# Mutating a nanobody against a VOC family protein

The target is a VOC family protein from Stappiaceae.

Target sequence: MTSAIRLRLDTLEIPVSDLQTSRNWYQTVFGVRTSSSDENHCQMAAEENDGPGVKFLLVQTESGQSLGFKNSSTDVDHSFADMEVDDLDGFYAALKDKGIKVPDLEEPKYDWAPKGFALQDPDGNRFGIFSFRKD

Starting nanobody, numbered sequentially along the chain: QVQLQESGGGLVQPGGSLRLSCTASESFNRIVMLGWYRQISGKERELVARIIIRRGSIDYSDSVKGRFTITRDNTKNTVYLQMNSLKRGDTAVYYCNAGVWISGKAYEIWGQGTQVTVSS

The predicted pose of the binder on its target:
Amino acid sequence: MTSAIRLRLDTLEIPVSDLQTSRNWYQTVFGVRTSSSDENHCQMAAEENDGPGVKFLLVQTESGQSLGFKNSSTDVDHSFADMEVDDLDGFYAALKDKGIKVPDLEEPKYDWAPKGFALQDPDGNRFGIFSFRKD
Amino acid sequence: QVQLQESGGGLVQPGGSLRLSCTASESFNRIVMLGWYRQISGKERELVARIIIRRGSIDYSDSVKGRFTITRDNTKNTVYLQMNSLKRGDTAVYYCNAGVWISGKAYEIWGQGTQVTVSS
Repeated sequence: MTSAIRLRLDTLEIPVSDLQTSRNWYQTVFGVRTSSSDENHCQMAAEENDGPGVKFLLVQTESGQSLGFKNSSTDVDHSFADMEVDDLDGFYAALKDKGIKVPDLEEPKYDWAPKGFALQDPDGNRFGIFSFRKD
Repeated sequence: QVQLQESGGGLVQPGGSLRLSCTASESFNRIVMLGWYRQISGKERELVARIIIRRGSIDYSDSVKGRFTITRDNTKNTVYLQMNSLKRGDTAVYYCNAGVWISGKAYEIWGQGTQVTVSS
């Protein structure tokens, strides 16, 4: 066996059109807080061992920019990042209770398949949220 | 595209043993379930045993518990089915099955099947 070079994902840079709107959304959805900011940037992170384990750097730029893509072969919309949650039903319910726009939660097609839904921020940046855990 | 290659089927006497293996053609990390189904002649395909990798769980049908054992070799992307104390009622085509999850979509991949015949 050989030692691997250690890399970790540290920061996701997110294009947003309105920093304050997006700051509120990211705090509400991911439980992150502002760690530093300036006129056009807001860095957000969770406390250690809380939340997503990655930092977000919100970068204010022109509207109409977002992360994610449409697969031209299948016409399927893809998230740029997928996040696993221990309790999907609880997370989904909490988002609804907080007034966050979420799609309907569908039953998995197969009993081995995870539950999940797509989540879009105010600018259309697309995340996948999923869980393989049964309650 | 992932393909499943099966081996180990054949003819065996009641009380005998066989070991089936199934290898996925690629090291595709989006495989989240590997298992075995069987089709007894005149019946619908039924679960035999499966490993749900992301849950860390193993399911067996009641008809094979204690006689069949499923194992996985993570390094070879291979699943095995050890079949002991075989009975005539175990005669079936055995299919390897993989569950794939990618970008919110779930789908199945099936092997071509291997015949297991338990006969004296």

All structures and outcomes here are computed predictions, untested by experiment.

## 1. Arg55Phe/Glu108Trp

The Arg55Phe/Glu108Trp variant of the binder loses predicted affinity. In CDR2, Arg55 hydrogen-bonds to the target backbone at Asp111, Ala113 and Phe132. Phenylalanine cannot donate such bonds and keeps only a contact with target Phe132. In CDR3, Trp108 retains the glutamate's contacts with target Tyr110 and Trp112 and adds a hydrogen bond to that tyrosine, so position 55 is the likelier culprit.

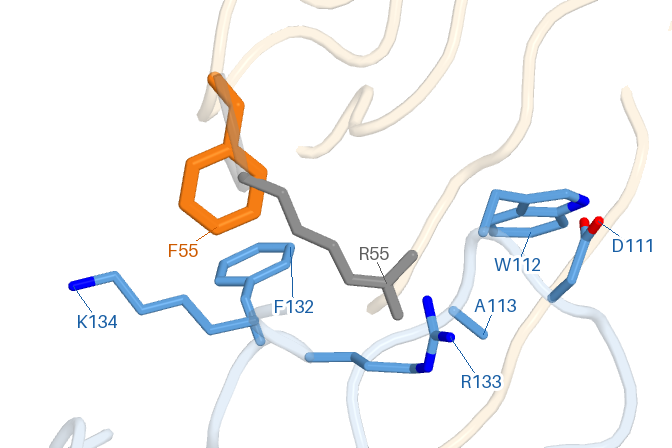
Arg55Phe near target Asp111, Ala113 and Phe132, with the old side chain gray, the new one orange and target residues blue. Each close-up shows one of several predicted models, with close polar atoms joined by dashes; the description keeps to bonds found in a majority of the models.

## 2. Trp101Tyr/Gly104Leu

With the running best as the baseline, Trp101Tyr/Gly104Leu raises predicted affinity. Both sites lie in CDR3. Tyrosine, like tryptophan, rests against target Pro114 and Phe130. Gly104 has no stable contact, whereas leucine reaches target Phe117, Ala118 and Gly128. Covering this nonpolar strand surface probably outweighs binder Arg55 losing its contacts with target Asp111 and Trp112. Both mutations carry forward.

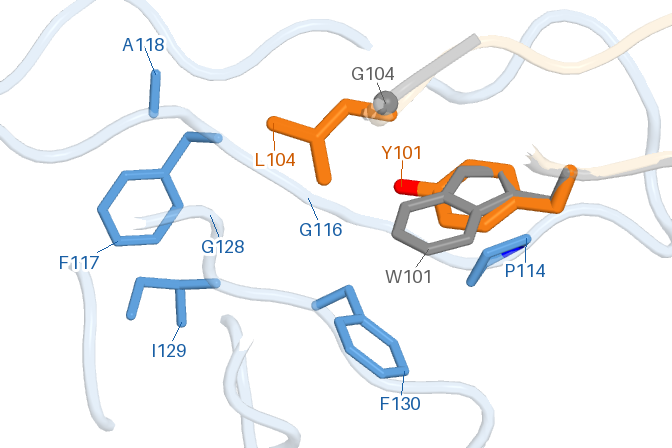
Trp101Tyr/Gly104Leu beside target Pro114, Phe117, Ala118, Gly128 and Phe130.

## 3. Ile52Leu/Lys105Arg

Consider Ile52Leu/Lys105Arg, which tends to improve modelled binding. In CDR2, either isomer at position 52 meets target Trp112. In CDR3, Lys105 has no steady partner in the running best, but arginine lies against target Val76. Its longer reach may explain the gain. This candidate becomes the running best.

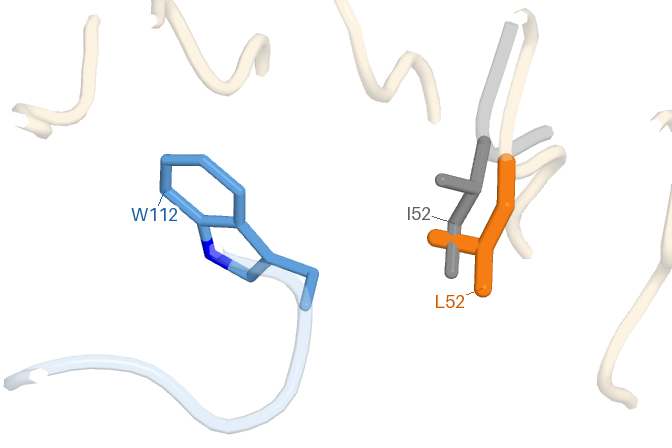
Ile52Leu next to target Trp112.

## 4. Ser57Arg/Val100Ile

The Ser57Arg/Val100Ile variant keeps about the same predicted affinity. At CDR2 position 57, a salt bridge replaces serine's hydrogen bond to target Asp135, exchanging one polar link for another. CDR3 position 100 only grazes target Trp112 with either side chain. The running best stands.

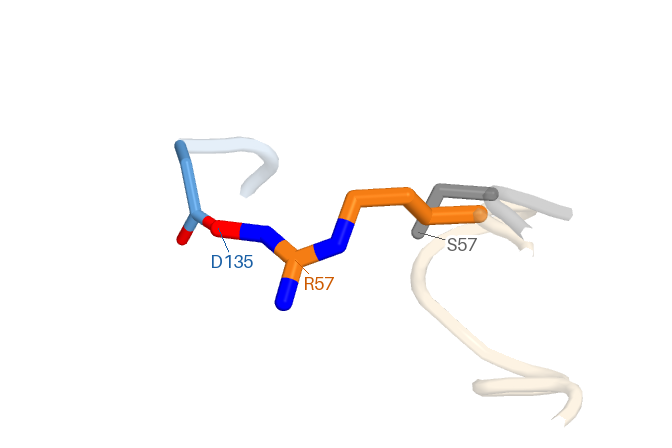
Ser57Arg next to target Asp135.

## 5. Ser57Asn/Leu104Asn

Against the running best, Ser57Asn/Leu104Asn lowers predicted affinity. Asn57 loses the bond to target Asp135. Asn104 still touches target Phe117, but no longer Ala118 or Gly128. Asparagine resembles leucine in size, which suggests that this patch cares about nonpolar character, although either mutation could be responsible.

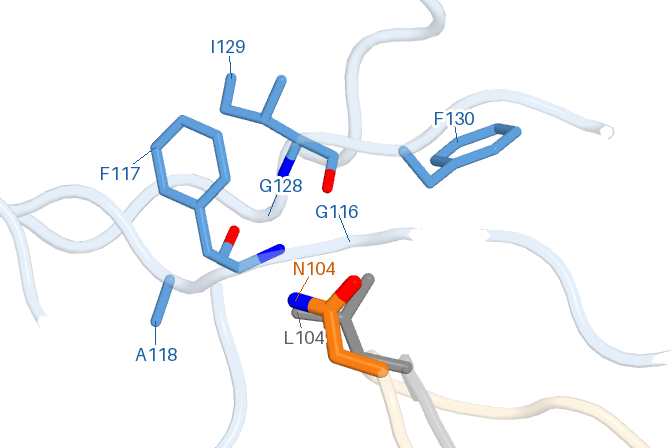
Leu104Asn beside target Phe117, Ala118 and Gly128.

## 6. Val32Tyr/Glu108Val

Consider Val32Tyr/Glu108Val, which is predicted to worsen binding. In CDR1, Tyr32 keeps valine's contacts with target Trp112 and Phe132 and adds Pro114. However, binder Arg55 stops packing against that phenylalanine, and Val108 cannot accept the hydrogen bond that glutamate takes from target Trp112. The added bulk apparently fails to repay these losses.

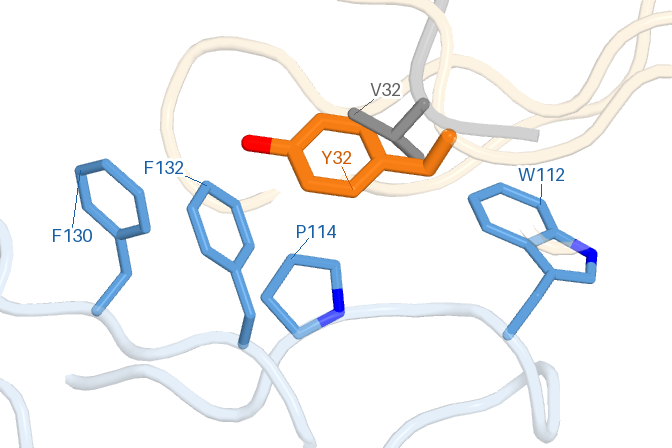
Val32Tyr among target Trp112, Pro114 and Phe132.

## 7. Arg55Gln/Tyr101Trp

The Arg55Gln/Tyr101Trp variant gains predicted affinity. Gln55 stays against target Phe132, while the backbone hydrogen bond moves from that residue to Arg133. Unlike the phenylalanine tried earlier, glutamine can still bond to the main chain. Trp101 restores the starting residue and covers the same target Pro114 and Phe130 as tyrosine. These similar contacts do not reveal which mutation helps, and both enter the running best.

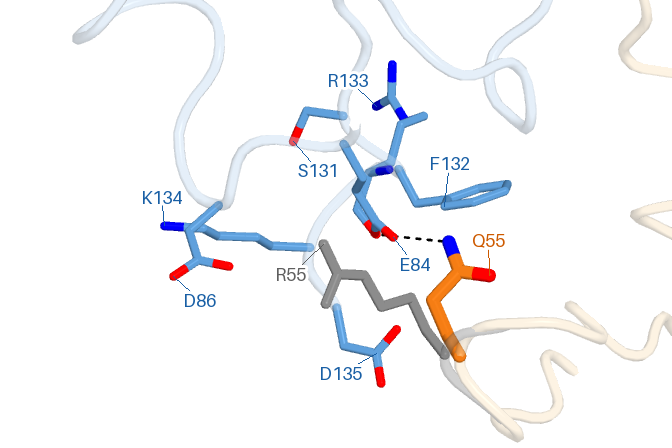
Arg55Gln beside target Phe132 and Arg133.

## 8. Ser57Gly/Leu104Gly

Relative to the running best, Ser57Gly/Leu104Gly reduces computed affinity. Removing the serine hydroxyl forfeits the bond to target Asp135. Removing the leucine side chain uncovers target Phe117, Ala118, Gly128 and Phe130. Binder Glu108 also loses its bond to target Trp112, so the cost may be spread across several sites.

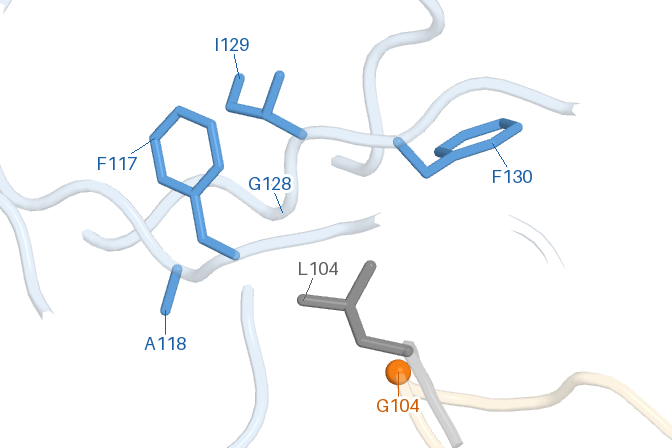
Leu104Gly beside target Phe117, Ala118, Gly128 and Phe130.

## 9. Gly99Thr/Arg105Asn

Consider Gly99Thr/Arg105Asn, which sharply worsens predicted binding. In CDR3, Gly99 only brushes target Trp112, whereas threonine presses against it and forms a hydrogen bond. Yet binder Val32 and Ala106 lose contact with that tryptophan, and Glu108 loses its bond to it. Threonine may be crowding a well-fitted site. Asn105 also gives up target Val76, so the blame cannot be assigned to one mutation.

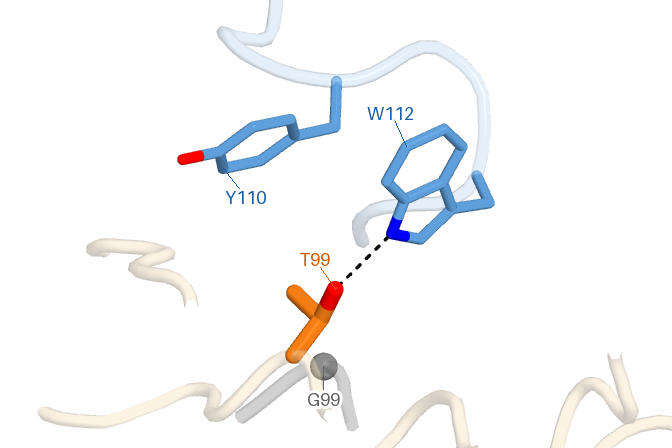
Gly99Thr near target Tyr110 and Trp112.

## 10. Ser57Asn/Trp101Gly

The Ser57Asn/Trp101Gly variant suffers a large loss of predicted affinity. Asn57 scarcely reaches target Asp135, and Gly101 leaves the tryptophan's place on target Pro114 and Phe130 empty. The binder shifts, and its Ile102 moves onto that surface. Binder Ser103 loses its hydrogen bond to target His78, and Leu104 leaves target Phe117 and Ala118. The ring at position 101 thus seems to hold CDR3 in position.

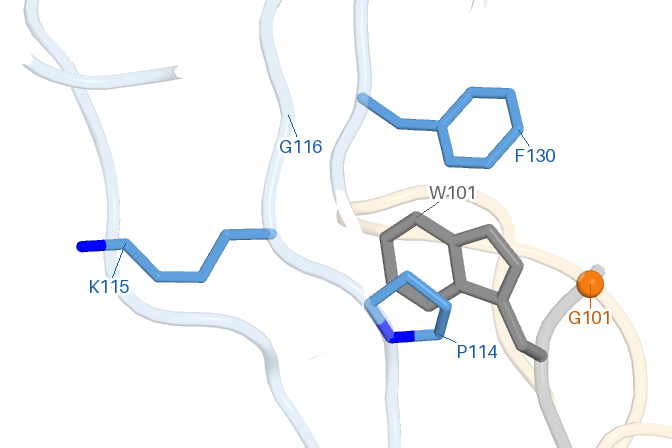
Trp101Gly beside target Pro114 and Phe130.

## 11. Met33Ile/Ser103Asn

With the running best as the baseline, Met33Ile/Ser103Asn lowers predicted affinity. In CDR1, isoleucine preserves methionine's contact with target Trp112. In CDR3, Asn103 touches target His78 without making serine's hydrogen bond, perhaps because the longer side chain misplaces its polar atoms. The binder also loses its Leu104 contact with target Phe130 and its Glu108 bond to target Trp112.

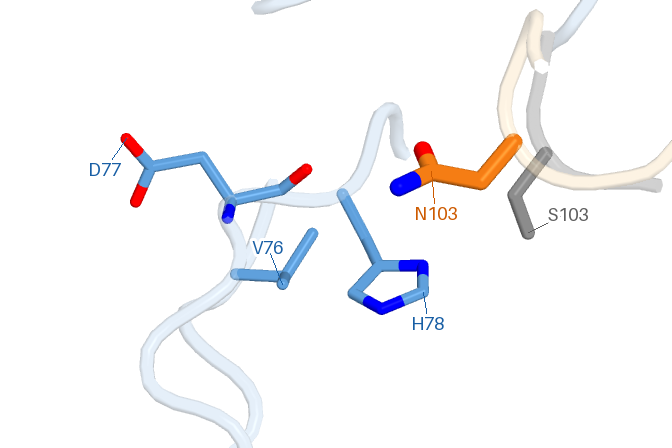
Ser103Asn near target Val76, Asp77 and His78.

## 12. Met33Ser/Trp101Ile

Consider Met33Ser/Trp101Ile, which greatly weakens modelled binding. Ser33 still touches target Trp112, though with a much smaller side chain. Ile101 contacts target Trp112, Ala113 and Pro114 but misses Phe130, and binder Glu108 again loses its hydrogen bond. A branched hydrophobic residue appears a poor substitute for a broad ring, although the loss of methionine may contribute.

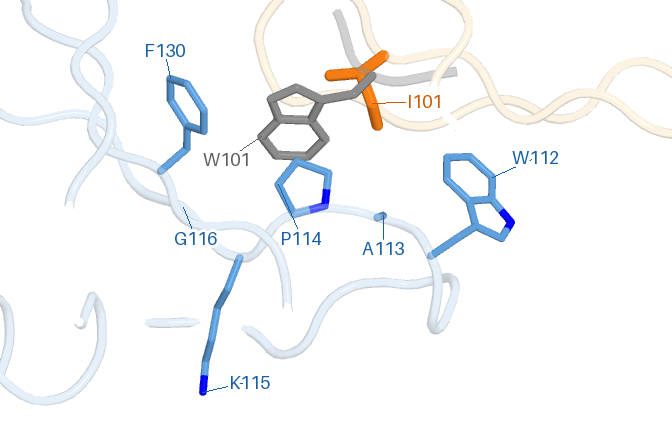
Trp101Ile among target Trp112, Ala113, Pro114 and Phe130.

## 13. Ser103Asn/Glu108Arg

The Ser103Asn/Glu108Arg variant loses predicted affinity. Asn103 again lacks the hydrogen bond to target His78, this time bonding to the backbone of target Asp77. Arg108 keeps target Tyr110 but loses Trp112 altogether. This fits the chemistry, since an indole NH needs an acceptor and arginine offers donors.

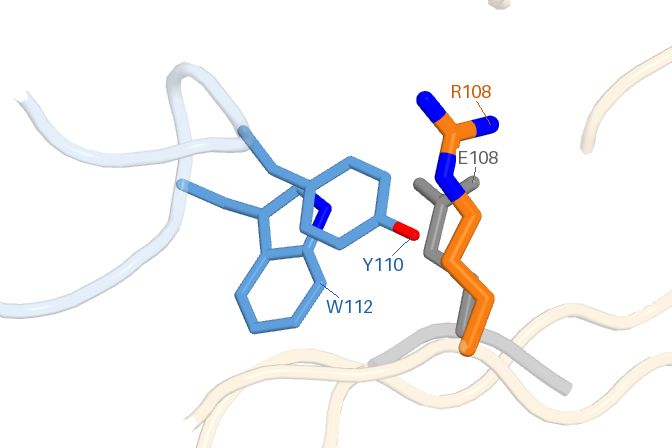
Glu108Arg beside target Tyr110 and Trp112.

## 14. Trp101Ser/Tyr107Lys

Compared with the running best, Trp101Ser/Tyr107Lys lowers computed affinity. Ser101 keeps target Pro114 but loses Phe130, and binder Leu104 slides from target Ala118 and Gly128 toward Pro114 and Gly116. CDR3 position 107 makes only glancing contact with target Tyr110 and Trp112, before and after. The missing tryptophan is therefore the more plausible cause.

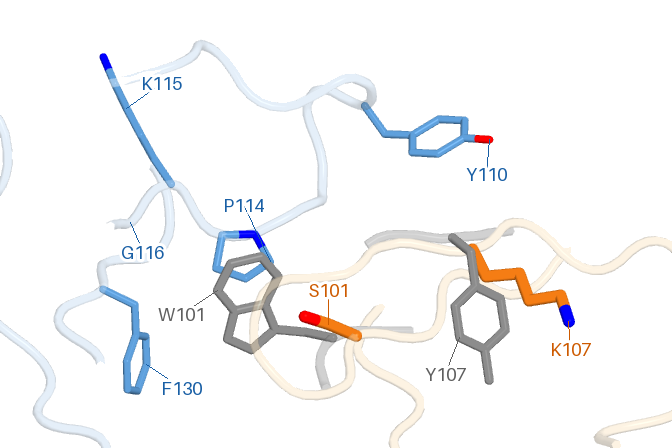
Trp101Ser/Tyr107Lys near target Tyr110, Pro114 and Phe130.

## 15. Leu52Ile/Arg105Gly

Consider Leu52Ile/Arg105Gly, which tends to worsen predicted binding. Ile52 meets target Trp112 more fully than leucine does in the running best, but Gly105 abandons target Val76. Together with candidates 3 and 9, this suggests that arginine's contact at position 105 is useful.

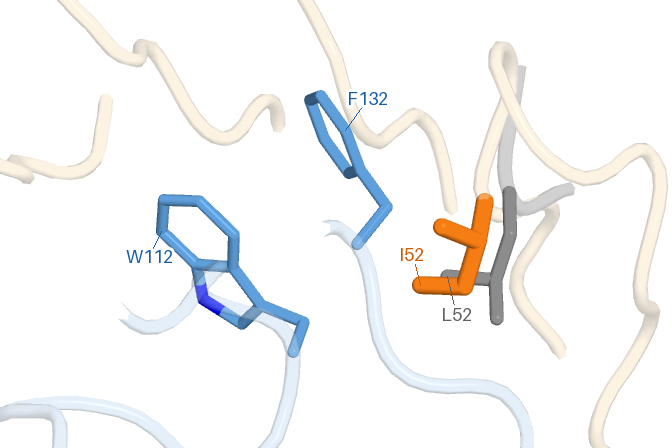
Leu52Ile near target Trp112 and Phe132.

## 16. Leu52Phe/Arg54His

The Leu52Phe/Arg54His variant roughly keeps its predicted affinity. Phe52 turns a light touch on target Trp112 into packing against both it and Arg133. Nearby in CDR2, His54 retains target Phe132 but loses arginine's salt bridge to target Glu84. The two effects may cancel, and the running best is unchanged.

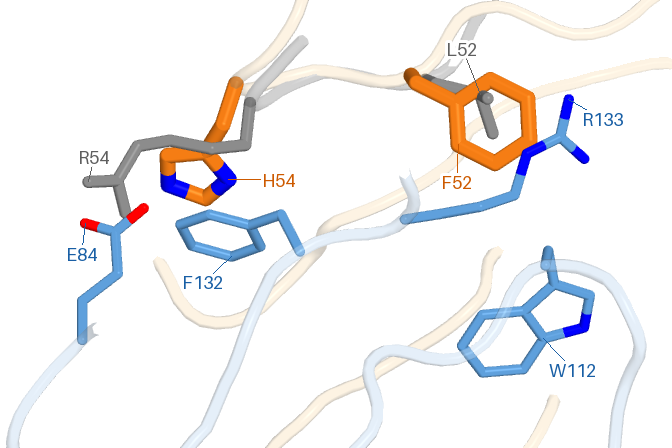
Leu52Phe/Arg54His among target Glu84, Trp112, Phe132 and Arg133.

## What this target wants from a binder

The best design is candidate 7, which differs from the start by Ile52Leu/Arg55Gln/Gly104Leu/Lys105Arg. It is predicted to bind far better than the start, with a confidently modelled interface.

Its sequence is: QVQLQESGGGLVQPGGSLRLSCTASESFNRIVMLGWYRQISGKERELVARILIRQGSIDYSDSVKGRFTITRDNTKNTVYLQMNSLKRGDTAVYYCNAGVWISLRAYEIWGQGTQVTVSS

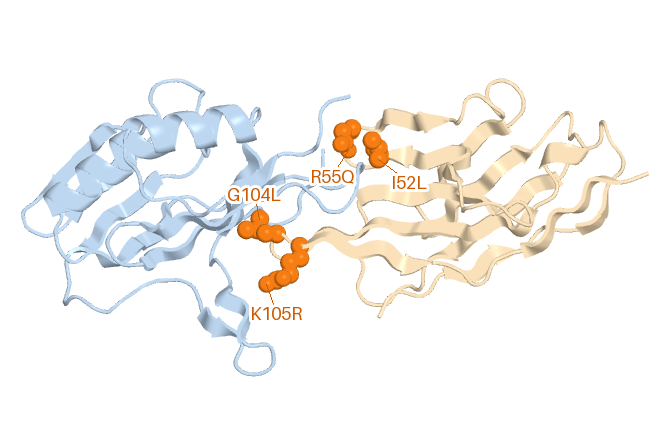
The final complex, with the target pale blue, the binder pale orange and side chains that differ from the start as orange spheres.

Every candidate changes two residues, so preferences at single positions remain inferences. In CDR3, the predictions favor an aromatic ring at 101 over target Pro114 and Phe130, and a nonpolar leucine at 104 over target Phe117, Ala118 and Gly128. They also favor a small hydroxyl at 103 for target His78 and a long arginine at 105 for target Val76.

Around target Trp112, they favor keeping binder Val32, Met33 and Ala106, with glycine leaving room at 99 and glutamate accepting a hydrogen bond at 108. In CDR2, they favor a side chain at 55 that can bond to the target backbone, and serine or arginine at 57 for target Asp135. Binder Arg50 and Arg54 form salt bridges with target Asp111 and Glu84, although the latter can apparently be traded for packing.

The changes to avoid, on these predictions, are removing the ring at 101, making 104 polar or tiny, shortening 105, crowding target Trp112, and giving up the hydrogen bonds at 55, 57, 103 or 108.